# Mutating a minibinder against a DinB family protein

The target is a DinB family protein from Paenibacillaceae.

Target sequence: MDEIYFLRHYLSSLRYRCSKAILNAPSNYPNYELGNGVRTPIEILAHMSDVIRYAQSVFDNQVQLKKESGNWNDEVQTFFNELHNLDNLMKSNGIPNKDRIIEKLIQGPLSDAMTHVGQLSMIRRMAGDSIPGENFFIAEVKVE

Starting binder: SRWENVFPPEVLETPEAQEAHRRFEALYERLMAETGGDLSDEDDAQLEAAYDETMDKIAAQMFS

Predicted starting complex, target first:
């Protein structure tokens, strides 16, 4: 099994599902407050970008781990760009020679980001603009 | 060097991450002074371990 291909397919799946959750969101979505310390969608997305940059640092320790925040459209562009950057690092640098690095990438940052996609989808429904259901098992997710 | 400026202060939010970072920086500065920048494979392995410990503490604050 090509471990890089498997990770890149997971990144493509993350991109696909995140795009379904957040694109074309109504104006009340990015700052929708649930209370009780729950992050708003824009805060969740900014956090997801930080998490993806942490994953990038596994491949390149010169990656800038923090970047300045912007508006919703900026944060959307940033997140998908960080996924693209991580994909490029995986292609260019290959798997680092570090103990259990594949498992650590999956169980840590990649899974954390995917859990947050679930939160973004849930909040979209709570904001009154749920997305249609989809059988992701059969979706045409491609590694580019 | 590949070890310079790898930890911006903004990611060092807990005392544990800050302490790991101080140990990494102290190790880096000592090795650079001792070798003049000609790090051995053993020196590089020590720096990698200290880098990894610092990243572990950063991850603990990030993934919660």
């Amino acid at each position: 099994m090509d471990e890089i291909y498997f990770l890149r397919h997971y990144l493509s799946s993350l991109r696909y599902r995140c795009s379904k959750a957040i694109l074309n969101a109504p104006s009340n979505y990015p700052n929708y407050e649930l209370g009780n310390g729950v992050r708003t969608p824009i805060e969740i997305l900014a956090h997801m970008s930080d998490v993806i940059r942490y994953a990038q640092s596994v491949f390149d320790n010169q990656v800038q781990l923090k970047k300045e925040s912007g508006n919703w459209n900026d944060e959307v562009q940033t997140f998908f760009n960080e996924l693209h950057n991580l994909d490029n690092l995986m292609k260019s640098n290959g798997i680092p020679n570090k103990d259990r690095i594949i498992e650590k990438l999956i169980q840590g940052p990649l899974s954390d980001a995917m859990t947050h996609v679930g939160q973004l989808s849930m909040i979209r429904r709570m904001a009154g603009d749920s997305i249609p259901g989809e059988n992701f098992f059969i979706a045409e997710v491609k590694v580019e | 060097s590949r070890w310079e400026n790898v930890f911006p202060p903004e990611v060092l939010e807990t005392p544990e991450a800050q302490e790991a970072h101080r140990r990494f920086e102290a190790l880096y500065e000592r090795l650079m002074a001792e070798t003049g920048g000609d790090l051995s494979d053993e020196d590089d392995a020590q720096l990698e371990a200290a880098y990894d410990e610092t990243m572990d503490k950063i991850a603990a604050q990030m993934f919660s």

All structures and outcomes here are model predictions, and none has been tested by experiment.

## S1M

What happens when the binder's N-terminal serine becomes methionine?

Result: S1M is predicted to be neutral and is not kept. S1 only grazes target Q62, so there is probably little to lose, though the variant cannot be reliably placed on the target.

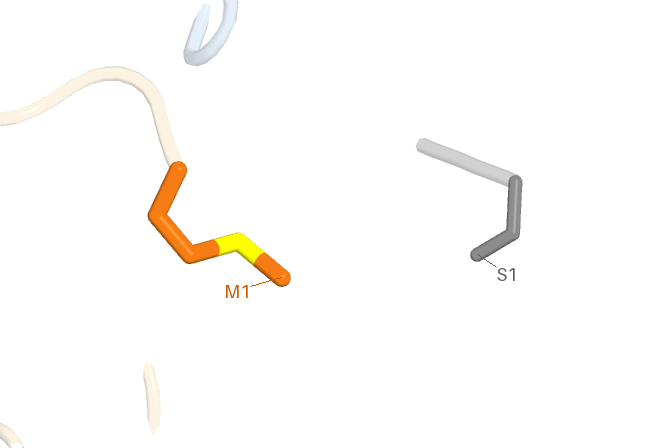
S1M overlaid on the earlier pose, with the old side chain gray and the new one orange; target residues, blue in other close-ups, are too distant to appear. These views use one predicted model apiece and draw its polar contacts as dashes; the discussion ignores those that don't recur across predictions.

## Y51A and F63L

Can alanine in helix 2 and leucine in the C-terminal loop replace two of the binder's aromatic residues?

Result: Computed binding goes down, and the pair is dropped. Y51 rests against target N61, and F63 against target V51, Y54, G108, P109 and D112. Smaller side chains may cover these surfaces less well, but the new contacts are uncertain.

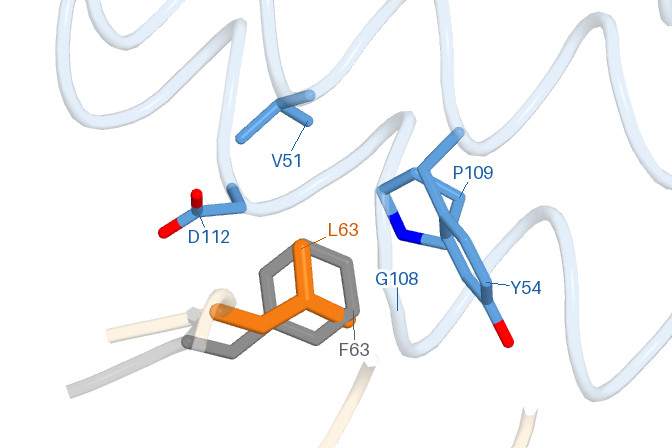
F63L with target V51, Y54, G108, P109 and D112.

## V6P and V11A

How does the binder respond to proline and alanine in place of two N-terminal loop valines?

Result: The pair is predicted to be deleterious, so both valines stay. V6 contacts target N61, and V11 contacts target L65 and K66. The variant has no dependable pose, but proline's restricted backbone or alanine's smaller nonpolar surface could be responsible.

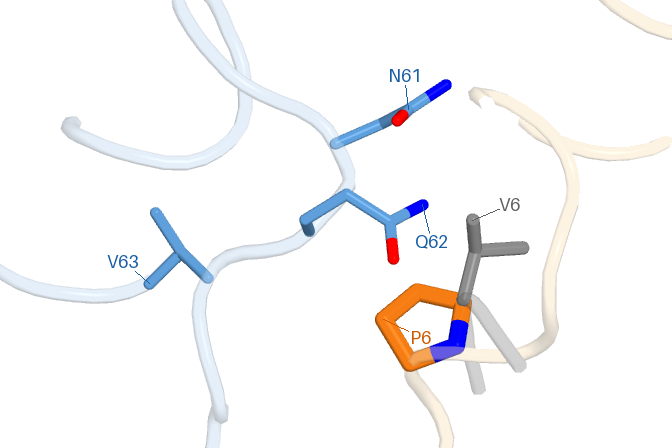
V6P with target N61, Q62 and V63.

## D52W

What does a bulky tryptophan do in place of an aspartate on binder helix 2?

Result: D52W is predicted to be tolerated, without a gain, and is not adopted. A salt bridge to target K98 gives way to glancing contacts with target S57, N61 and K98, suggesting that this charge pair is dispensable.

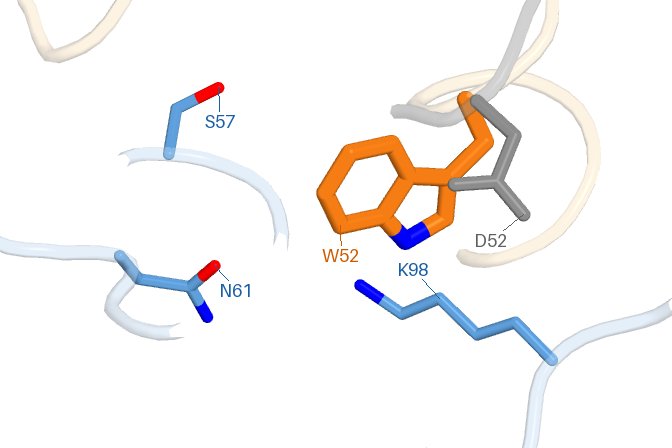
D52W with target S57, N61 and K98.

## E13Q and S64G

What follows from removing a loop charge and ending the binder with glycine?

Result: Computed binding goes up, making this the best design so far. S64 only brushes target R39, whereas G64 forms backbone hydrogen bonds with target R39 and D112, perhaps thanks to glycine's flexibility. Binder position 13 has no lasting contact either way, but its contribution cannot be excluded.

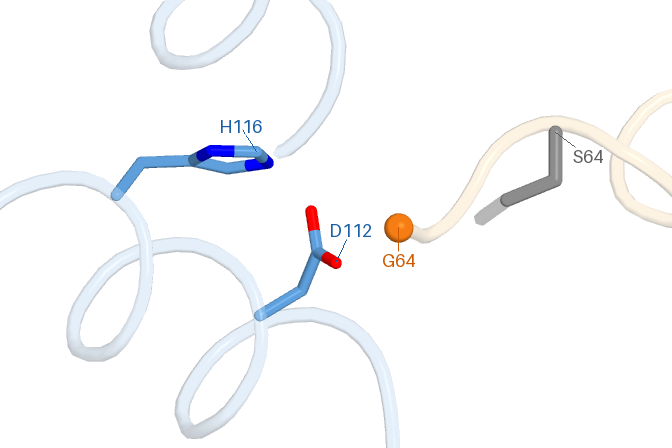
S64G with target D112 and H116.

## R2K and V6L

Do two conservative mutations in the binder's N-terminal loop matter?

Result: Together they are predicted to be beneficial, and both are carried forward. K2 keeps the backbone hydrogen bond to target Q62, and L6 lies against target N61 as valine does. These unchanged contacts do not explain the gain.

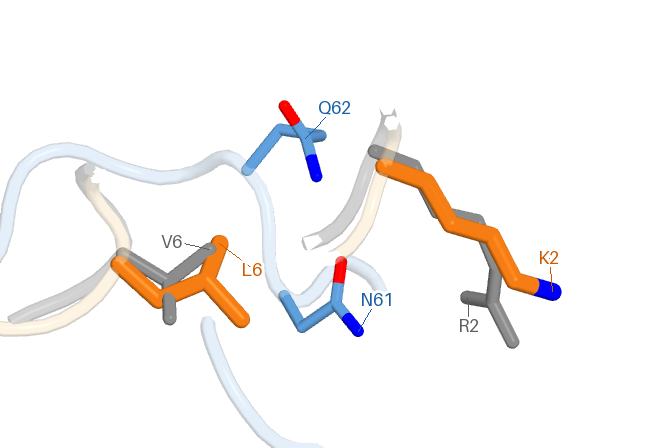
V6L and R2K with target N61 and Q62.

## K2R and Q13E

What if binder positions 2 and 13 return to their starting residues?

Result: The reversal is predicted to be damaging, so K2 and Q13 remain. R2 loses the backbone hydrogen bond to target Q62 and only skims that residue and N61. This may explain the decline, though the charge at position 13 could matter even without a stable contact.

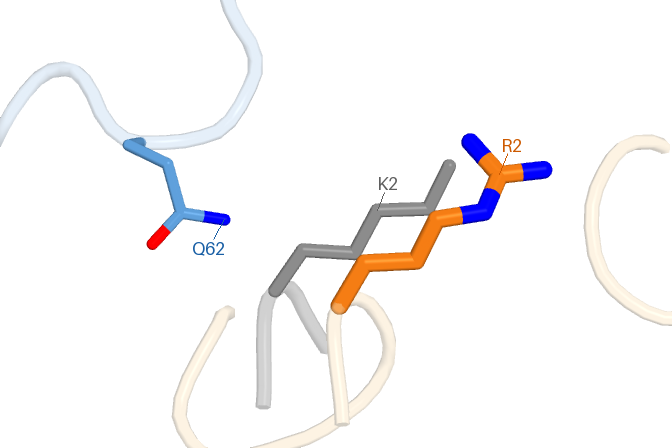
K2R with target Q62.

## Y51Q

Can glutamine stand in for the tyrosine on binder helix 2?

Result: Computed binding goes down sharply, and Y51 stays. Tyrosine lies against target N61, while the glutamine variant has no reliable placement. Both side chains can form hydrogen bonds, so the broad, rigid ring is probably what counts.

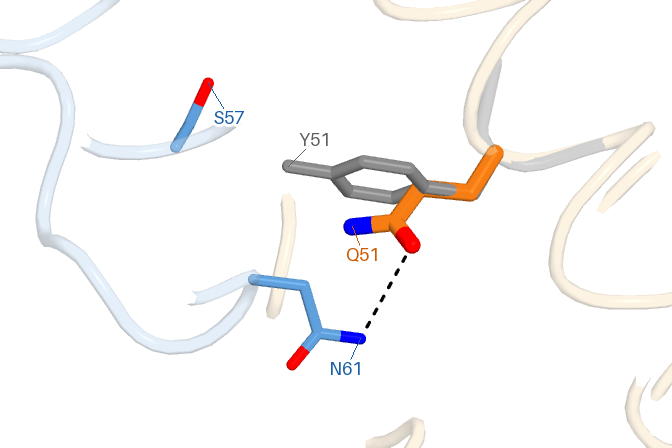
Y51Q with target S57 and N61.

## E10T and F63W

How do a threonine in the binder's N-terminal loop and a larger ring near its C-terminus fare?

Result: The pair is predicted to be strongly deleterious and is discarded. E10 has only a marginal contact with target K66, whereas F63 fits against the patch around target V51 and P109. Tryptophan may be too large there, but the new pose is uncertain and neither mutation is isolated.

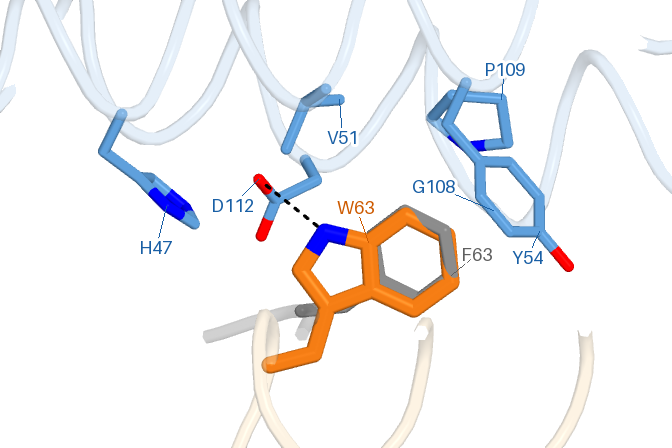
F63W with target H47, V51, Y54, G108, P109 and D112.

## D52E and M55A

What comes of lengthening an acidic side chain and trimming a methionine on binder helix 2?

Result: Computed binding goes down steeply, and neither mutation is kept. D52 pairs with target K98, and M55 lies against target Y54 and L65; their replacements cannot be placed with confidence. Since D52W is tolerated in the starting design, lost methionine packing seems the likelier cause.

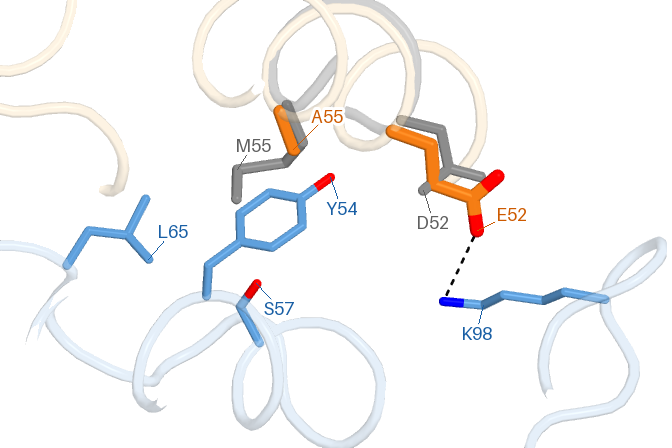
M55A and D52E with target Y54, S57, L65 and K98.

## E25M and Y28H

What is the effect of introducing methionine and histidine into binder helix 1?

Result: The pair is predicted to be advantageous and joins the best design so far. Neither position holds a target contact before or after. Elsewhere, binder W3 and F7 gain packing against target N61 and L65 respectively, while binder L6 and E48 lose theirs against target N61 and K98. The effect may be indirect, through a shift in how the binder sits.

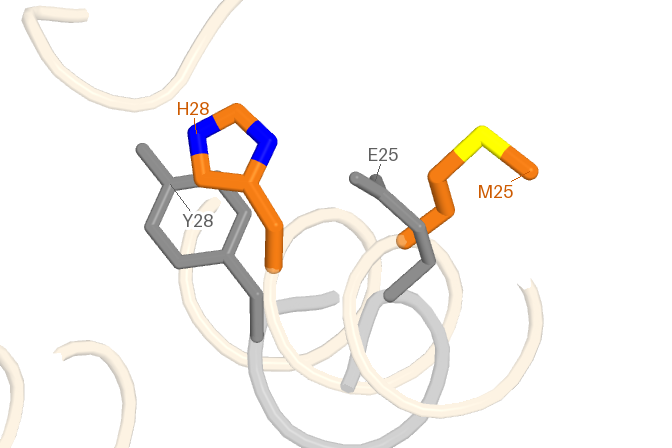
E25M and Y28H, with no target residue near enough to show.

## M55L and F63Y

How does the binder fare with a branched side chain at 55 and an added hydroxyl at 63?

Result: This variant is predicted to be severely damaging and is set aside. L55 retains target Y54 and L65 and adds S57, and binder E48 gains a hydrogen bond to target N61. Y63 keeps target G108, P109 and D112 but loses V51 and Y54. The hydroxyl may suit that nonpolar surface poorly, although M55L could also contribute.

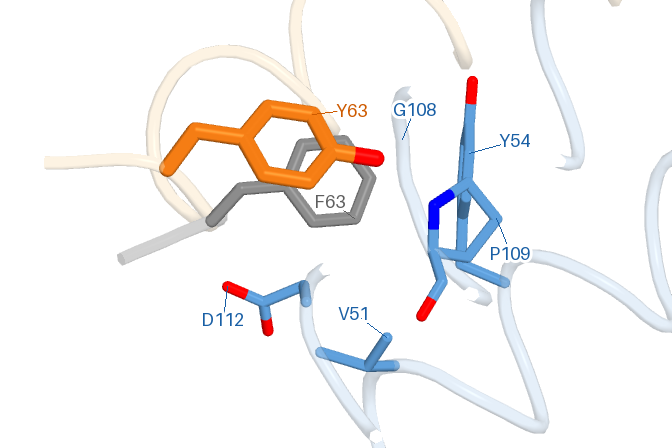
F63Y with target V51, Y54, G108, P109 and D112.

## K2R and F63L

What happens with arginine near one end of the binder and leucine near the other?

Result: Computed binding goes down markedly, so K2 and F63 stay. R2 preserves the backbone hydrogen bond to target Q62, and L63 meets the same target residues as F63. Binder M62 gains contact with target D50, but binder G64 loses its bond to target R39. Leucine may seat the tail differently, though arginine's share is unknown.

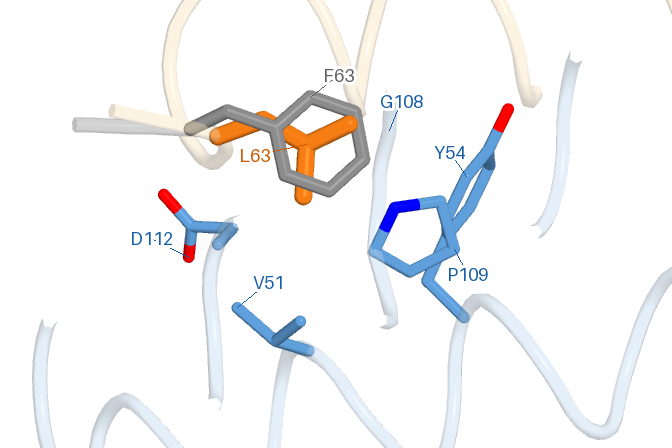
F63L with target V51, Y54, G108, P109 and D112.

## K2T

Can a short, uncharged threonine replace the lysine in the binder's N-terminal loop?

Result: K2T is predicted to be highly deleterious and is rejected. The backbone hydrogen bond to target Q62 fades to a light touch. Binder L6 gains packing against Q62, and binder M55 gains a backbone hydrogen bond to target Y54, apparently without compensating.

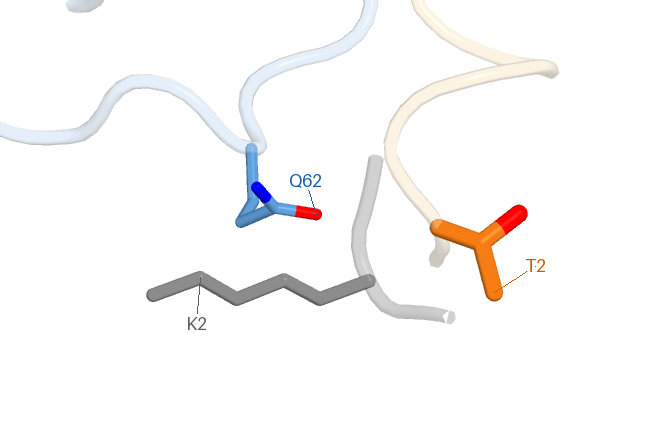
K2T with target Q62.

## P8E and F63Y

What does replacing a binder loop proline with glutamate do alongside tyrosine at 63?

Result: Computed binding goes far down, and the pair is dropped. P8 scarcely reaches target K66 but may stiffen the loop, while F63 occupies the patch around target V51 and Y54. No trustworthy pose emerges. Both variants containing F63Y fare badly, which casts suspicion on the hydroxyl without isolating it.

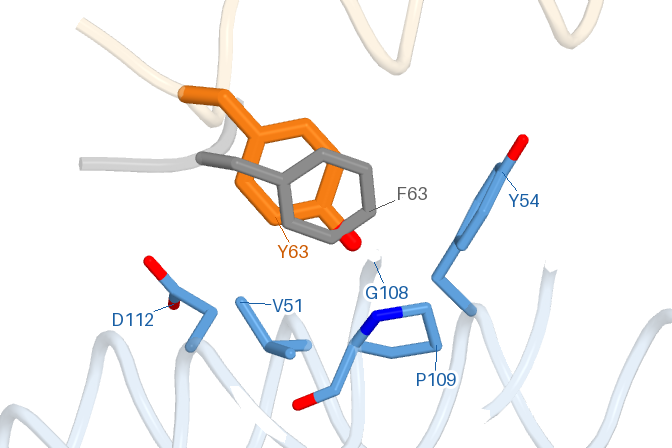
F63Y with target V51, Y54, G108, P109 and D112.

## A59G

What happens when binder helix 2 loses a methyl group?

Result: A59G is predicted to be beneficial and is carried forward. Its own contact with target Y54 becomes slight, but binder M55 gains a backbone hydrogen bond to Y54. Binder M62 and E10 also settle against target D50 and K66 respectively. Glycine usually destabilizes helices, yet here it may let the helix approach the target more closely.

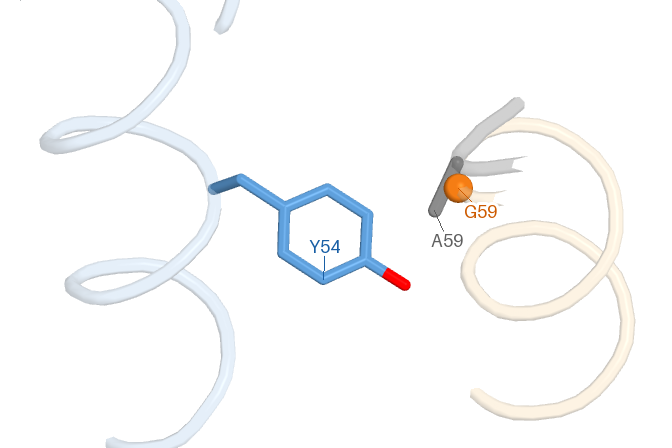
A59G with target Y54.

## K2S

How does a small, polar serine perform at binder position 2?

Result: K2S is predicted to be very damaging, so lysine stays. S2 still forms a hydrogen bond with target Q62, and binder L6 and M55 gain packing against target Q62 and S57 respectively. The contacts do not readily explain the loss; lysine's length or charge may matter.

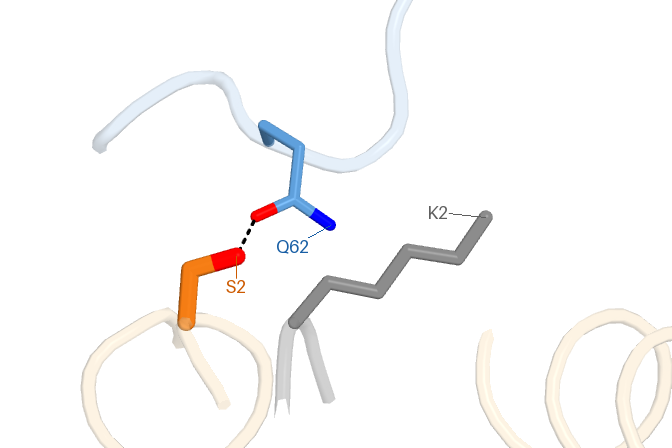
K2S with target Q62.

## The final design

The best design overall: SKWENLFPPEVLQTPEAQEAHRRFMALHERLMAETGGDLSDEDDAQLEAAYDETMDKIGAQMFG

It carries R2K, V6L, E13Q, E25M, Y28H, A59G and S64G. Its computed binding is far better than that of the starting design, and its interface is modelled with confidence.

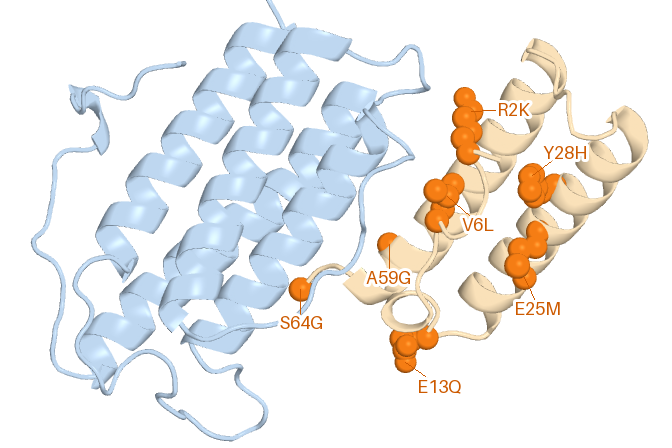
The final complex, with the target pale blue, the binder pale orange and side chains that differ from the start as orange spheres.

## What this target wants from a binder

At the binder's C-terminus, the predictions favor phenylalanine at 63, against target V51, Y54, G108, P109 and D112. Every variant with leucine, tyrosine or tryptophan there does worse, though each carries a second mutation. Next to it, a flexible G64 offers backbone hydrogen bonds to target R39 and D112.

Along helix 2, they favor aromatic Y51 against target N61, nonpolar M55 and M62 around target Y54, and glycine over alanine at 59. Acidic E48 and D52 form salt bridges with target K98, although D52 appears replaceable.

In the N-terminal loop, they favor lysine at 2, with its backbone hydrogen bond to target Q62. Binder W3 covers target N61, hydrophobic F7 and V11 meet target L65, and E10 lies against target K66.

The clearest changes to avoid, by these predictions, are threonine or serine at binder position 2 and glutamine at 51. Paired mutations also argue against replacing M55 or F63, or combining V6P with V11A.